The starting design is a 64-residue minibinder, rich in arginine, and it does not yet sit anywhere definite: the model cannot place it on its target with confidence. That target is a nucleotidyltransferase family protein from Pelagicoccus, possibly just one domain of it. Every structure here is computed, and each verdict on binding is a prediction drawn from the modeled interface.

Target sequence: MTRIKKLATVVLAAGESKRFGSENKLLHRVEGEPLLGHVLNAVTACDFEDVVVVLGHEADSILPLLEGLPVRTVLSPNYREGMGESLRAGVEALQDADLDGLIVCLSDLPKLRPHHVEKVIDAFASNNGSSVVVPVFKGQRGHPVCFPKRLFEKLSALSGDRGARDLIRVEGERGVFLEMDDDACIRDVDEK

Starting binder: DYRLIVSLRHPTREILRAARELQEEFQRAVRAGRFRLERFERRARELRREYGDGIRVRIRPRRR

Co-folded model of the target and the binder:
Amino acid sequence: MTRIKKLATVVLAAGESKRFGSENKLLHRVEGEPLLGHVLNAVTACDFEDVVVVLGHEADSILPLLEGLPVRTVLSPNYREGMGESLRAGVEALQDADLDGLIVCLSDLPKLRPHHVEKVIDAFASNNGSSVVVPVFKGQRGHPVCFPKRLFEKLSALSGDRGARDLIRVEGERGVFLEMDDDACIRDVDEK
Amino acid sequence: DYRLIVSLRHPTREILRAARELQEEFQRAVRAGRFRLERFERRARELRREYGDGIRVRIRPRRR
């Protein structure tokens, strides 16, 4: 029987919505739900040891969306320094947890569903939790990405605007590229 | 050369305000060169005592 992997999720929701006009895009409704709500529904339907939502920009306005969900919040005071700082904050909030890996999830994927997240979890377990799992659709890499615990120190050292992009590029070439059946992992919202 | 990490679980507005005030106070102390680790460790223990599991405060070296 394959050993069940202990995973947590970090949802990156600290960024500014610079190209979305004056509204915070995470509060904008897509198919009747706030944009952030789609990702939260997907990840909270999965069996994680912890779900950490990293907030920064307009955290007071976003917090009500988290009510009733089995998540916790980490405030990123340096969110203007880039996605790397926000990811670092989320990873450091998990450093005492006994985890085999963690999933990094963007906050603006309105088509993400529990089965997309479960596919990433299953691929990670099938590779004995040793490799980065990167979802792909039609040659395009997306999210959520699963990182084994051996990379947690590198994740906690990130800075700048690229987040984990360079780490994914280097480690992902030796990792698992998981072909997805639709564009949910790459279909984000940048503009109104 | 430290970082302050504040984790919140289902915070009330009071807890959120306390967390933001602590982060702002920490940043001001660091910018002014008047940061004292023991002061913020005491403040963190006081917040945990007052709010329980609703708030968790950690202070870590900035390097990693």

Each trial makes one or more replacements in the binder and is compared with the parent sequence, meaning the best design up to that point.

The first trial is Q27P, in the binder's first helix. With the pose unsettled, Q27 has no known partner. Predicted binding stays about the same, and the variant is just as hard to place. Proline usually disrupts a helix, but there may be little interface here to spoil.

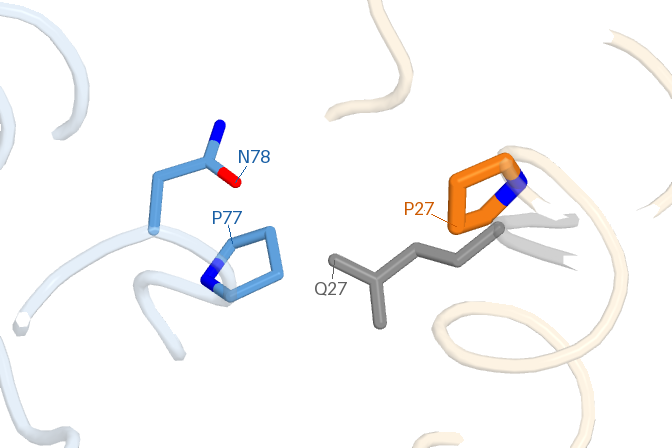
Q27P near target P77 and N78, with the old side chain in gray, the new one in orange and target residues in blue. Dashes in these pictures mark polar contacts in a single prediction; a bond that most other predictions lack is treated as absent in the text.

L16N changes the same helix, at a leucine that also has no assignable contacts. This replacement is predicted to diminish binding. The pose remains uncertain, so contacts cannot say why, though asparagine gives up both leucine's hydrophobic surface and its preference for helices.

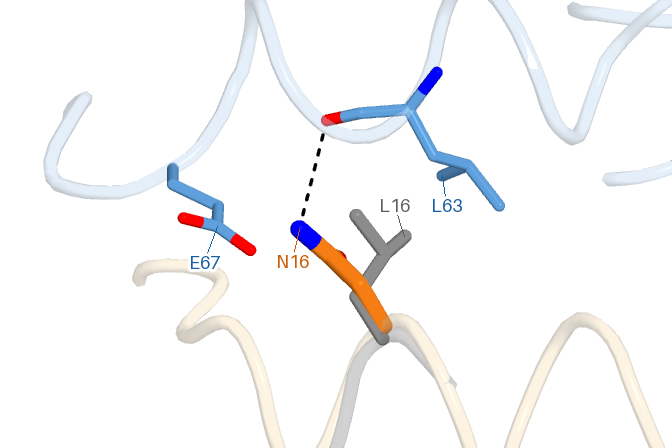
L16N with target L63 and E67, the old binder superimposed on the new pose.

I5V shortens a side chain in the first strand, where I5 has no reliable partner. The prediction for binding hardly moves. V5 does rest against the target's E92 and A93 in this model, but without a gain, the starting design remains the parent sequence.

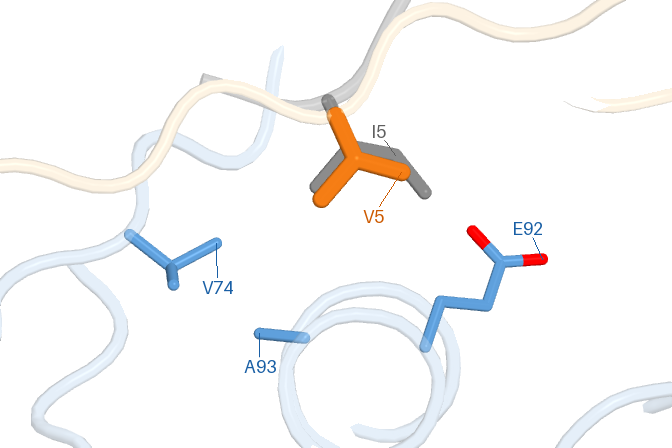
I5V with target V74, E92 and A93.

R64Y replaces the binder's C-terminal loop residue, whose contacts are unknown. Binding is expected to be much as before. Exchanging a charge for an aromatic ring at the chain's end leaves the pose unresolved.

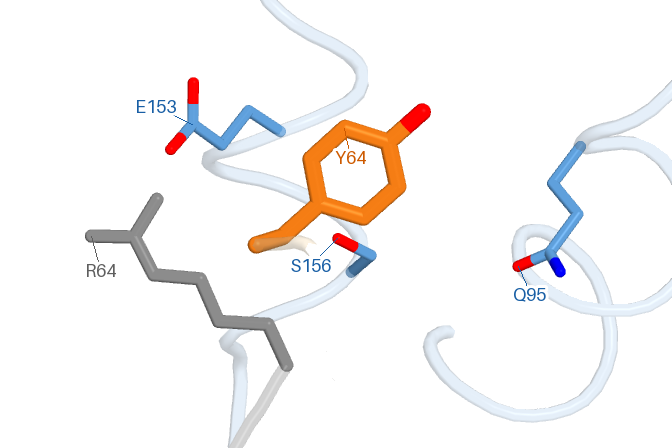
R64Y with target Q95, E153 and S156.

P11V alters the loop leading into the first helix, where the proline cannot be assigned a partner. Predicted binding holds level. Valine should allow a more flexible backbone, but no dependable pose emerges.

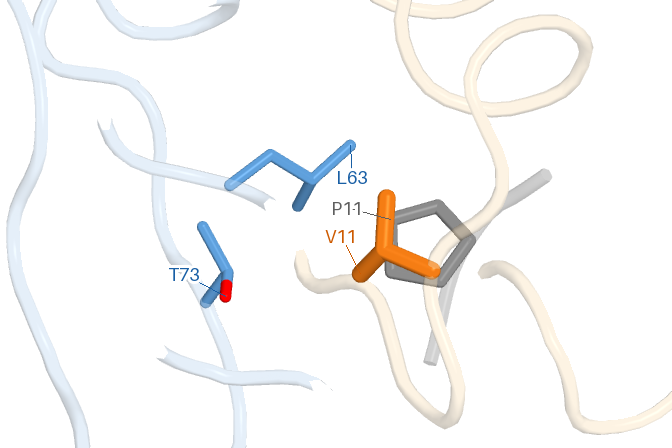
P11V with target L63 and T73.

R20Q removes a charge from the first helix, at another residue without established contacts. It is predicted to boost binding, and the variant becomes the parent sequence. The binder now has a definite pose, with Q20 grazing the target's A59, D60 and L75. Such light contact hardly explains the gain, but a shorter, neutral side chain may be easier to accommodate beside the hydrophobic L75.

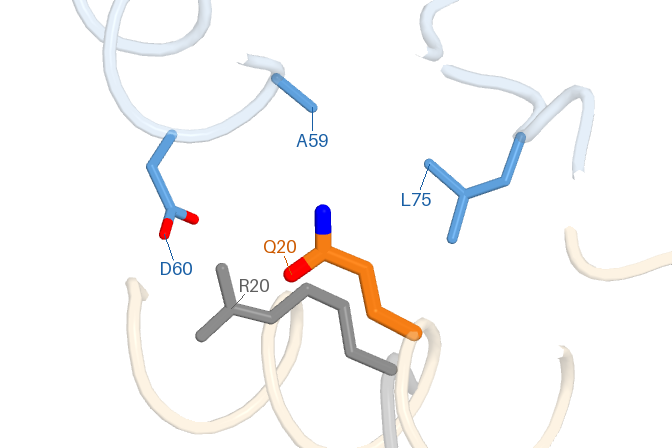
R20Q with target A59, D60 and L75.

S7G removes a first-strand side chain that hydrogen-bonds to the target's R72. The model predicts diminished binding, and the pose becomes uncertain again. Glycine cannot supply that bond and is a poor strand former, either of which could account for the loss.

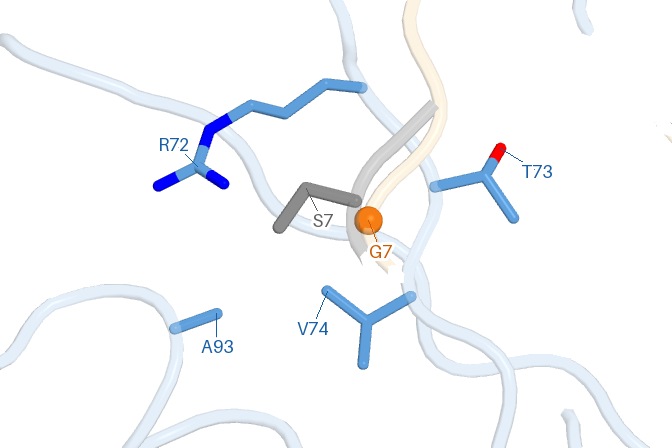
S7G with target R72, T73, V74 and A93.

S7D+L16F+R60S touches three parts of the binder. In the parent sequence, S7 bonds to the target's R72, L16 nestles among A59, D60, L63 and L75, and R60, in the second strand, forms a salt bridge with D96. Together the replacements are predicted to diminish binding, and no trustworthy pose survives. Phenylalanine may crowd leucine's niche, serine cannot keep the salt bridge, and aspartate may not reproduce serine's bonding geometry. The blame cannot be divided among them.

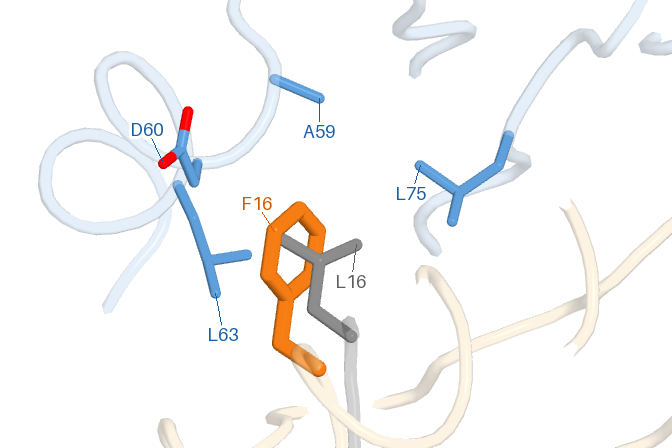
L16F with target A59, D60, L63 and L75.

R3M replaces a first-strand arginine that lies against the target's R88 and E92, forming a salt bridge with E92 but bringing its positive charge close to R88. The result is a large predicted boost to binding, and this becomes the parent sequence. M3 still lies along both residues, probably keeping the useful packing while removing the repulsion. Elsewhere, binder Q27 gains a hydrogen bond to the backbone of target P77, and binder R62 a salt bridge with E85. A salt bridge can be worth surrendering when a like charge sits next door.

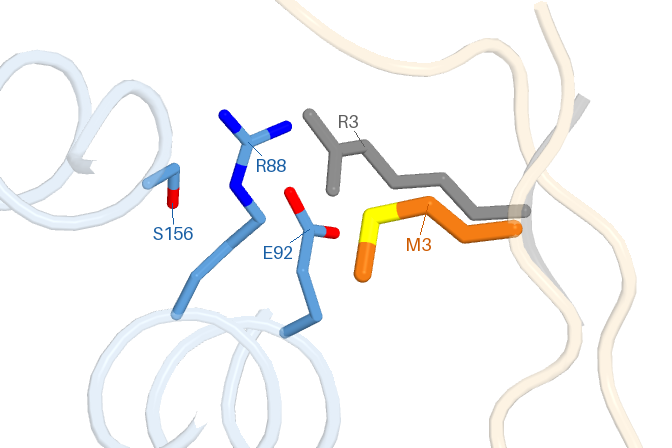
R3M with target R88, E92 and S156.

P11A trims the loop proline, which now leans on the target's L63. Little changes in predicted binding, so the parent sequence stands. Alanine keeps that contact, although binder L8 and Q23 lose their packing against target L75. The proline ring itself seems dispensable.

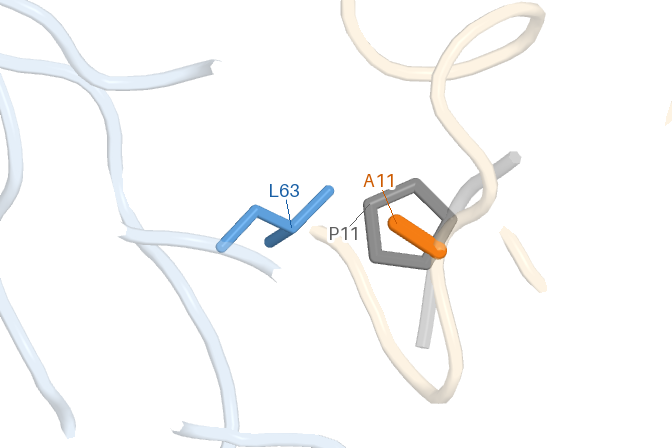
P11A with target L63.

Q27M replaces a glutamine that rests on the target's P77 and hydrogen-bonds to its backbone and to N78. Predicted binding is essentially unchanged, and the replacement is not kept. M27 lies against N78 without those bonds, suggesting that they add little or that nonpolar contact makes up for them.

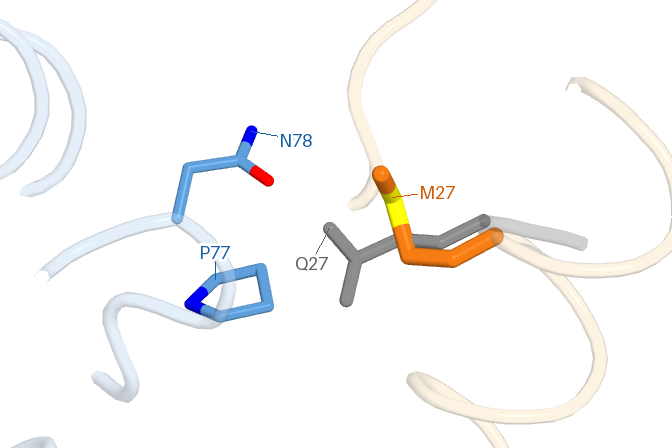
Q27M with target P77 and N78.

V6R+L8A changes the stretch of the first strand that pairs with a target strand. The backbone of V6 hydrogen-bonds to that of target L75, and the backbone of L8 to that of T73, while L8's side chain presses against L75. This pair is predicted to diminish binding sharply, and the binder can no longer be placed reliably. Backbone bonds could in principle survive both replacements, so the likelier trouble is lost hydrophobic support for the pairing, from the added charge, the shortened side chain or both.

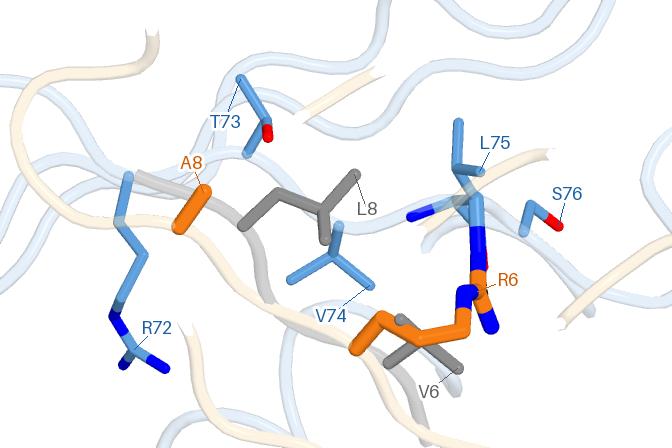
V6R+L8A with target R72, T73, V74, L75 and S76.

A19G+R58F combines a first-helix position, where A19 just brushes the target's L75, with a second-strand position, where R58 forms a salt bridge with D96. The combination is predicted to boost binding and is carried forward. G19 still brushes L75, while F58 settles against target A93. Binder I5 shifts from E92 and A93 to A89, and binder R13 loses a hydrogen bond to the backbone of D60. An aromatic ring covering a small hydrophobic residue is a plausible benefit, but neither replacement is tested alone.

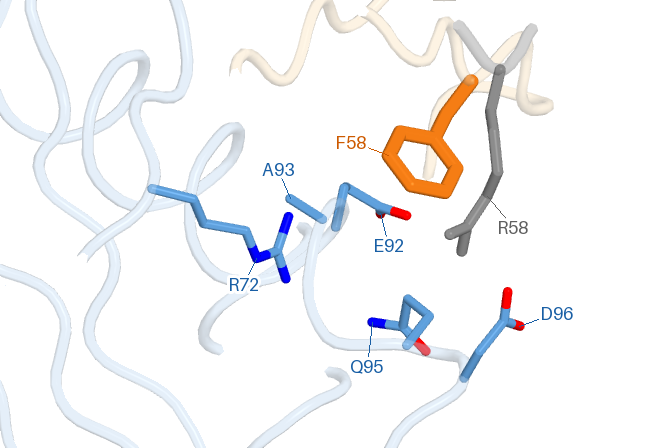
R58F with target R72, E92, A93, Q95 and D96.

R28A shortens a first-helix arginine that has no lasting contact with the target. The change is neutral for predicted binding and is left behind. A28 also stays clear of the target, which fits a position outside the interface, although neighboring Q27 picks up a hydrogen bond to target N78.

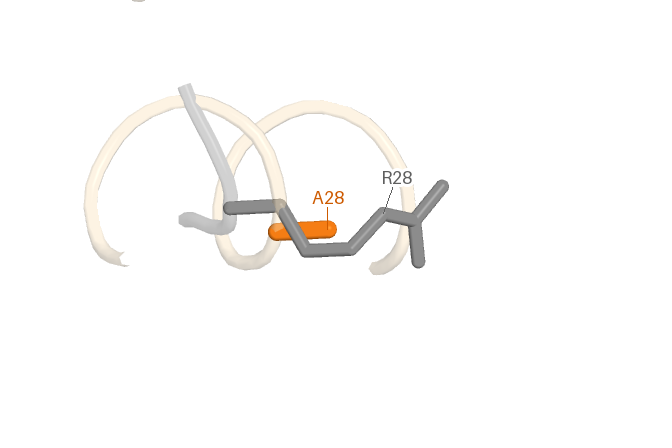
R28A, with no target residue near enough to be drawn.

L4M+R13L+Q27M changes three residues in only glancing contact with the target: L4 in the first strand with P77, R13 in the first helix with D60, and Q27 with P77 and N78. A boost to binding is predicted, and all three are kept. M4 remains marginal, but L13 now sits against D60 and M27 against P77. Binder I5 regains E92 and A93, and L8 adds packing with T73. Closer fit across the interface may explain the gain. Q27M alone made no clear difference in an earlier parent sequence, and no single replacement can take the credit.

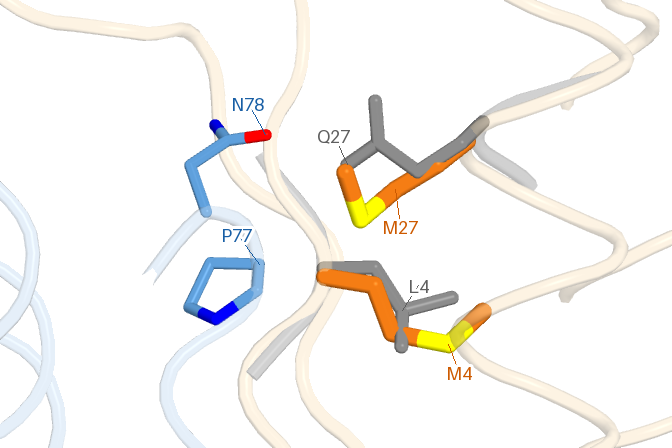
Q27M and L4M with target P77 and N78.

The best design overall carries R3M+L4M+R13L+A19G+R20Q+Q27M+R58F. It has a confidently modeled interface and is predicted to bind far better than the start.

Final binder: DYMMIVSLRHPTLEILRAGQELQEEFMRAVRAGRFRLERFERRARELRREYGDGIRVFIRPRRR

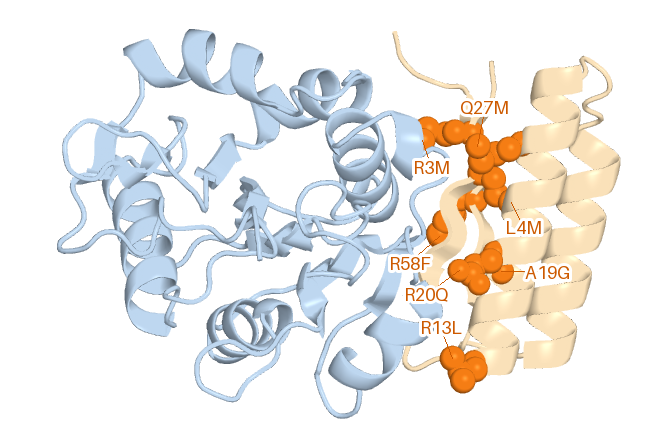
The final complex, with the target in pale blue, the binder in pale orange and side chains that differ from the start as orange spheres.

For this target, the predictions favor a binder strand that pairs with target T73 and L75, with hydrophobic side chains at binder positions 6 and 8 and a serine at 7 to bond with R72. On the same strand, they favor uncharged methionine at 3, beside R88 and E92, and tolerate a branched hydrophobic residue at 5, near E92 and A93. The binder's helix covers the patch around A59, D60, L63 and L75, where leucine suits position 16 and neutral glutamine suits 20. Leucine at 13, methionine at 27 and phenylalanine at 58 have support only in combination.

Arginines remain where they find acidic partners: binder R17 with target D60, R60 with E92 and D96, R62 with E85, and R63 with E92 and E153, though none is tested alone. Positions 11, 27 and 28 appear forgiving. The predictions argue against arginine at 3 or 20, glycine at 7, asparagine at 16, and stripping the hydrophobic side chains from 6 and 8 together.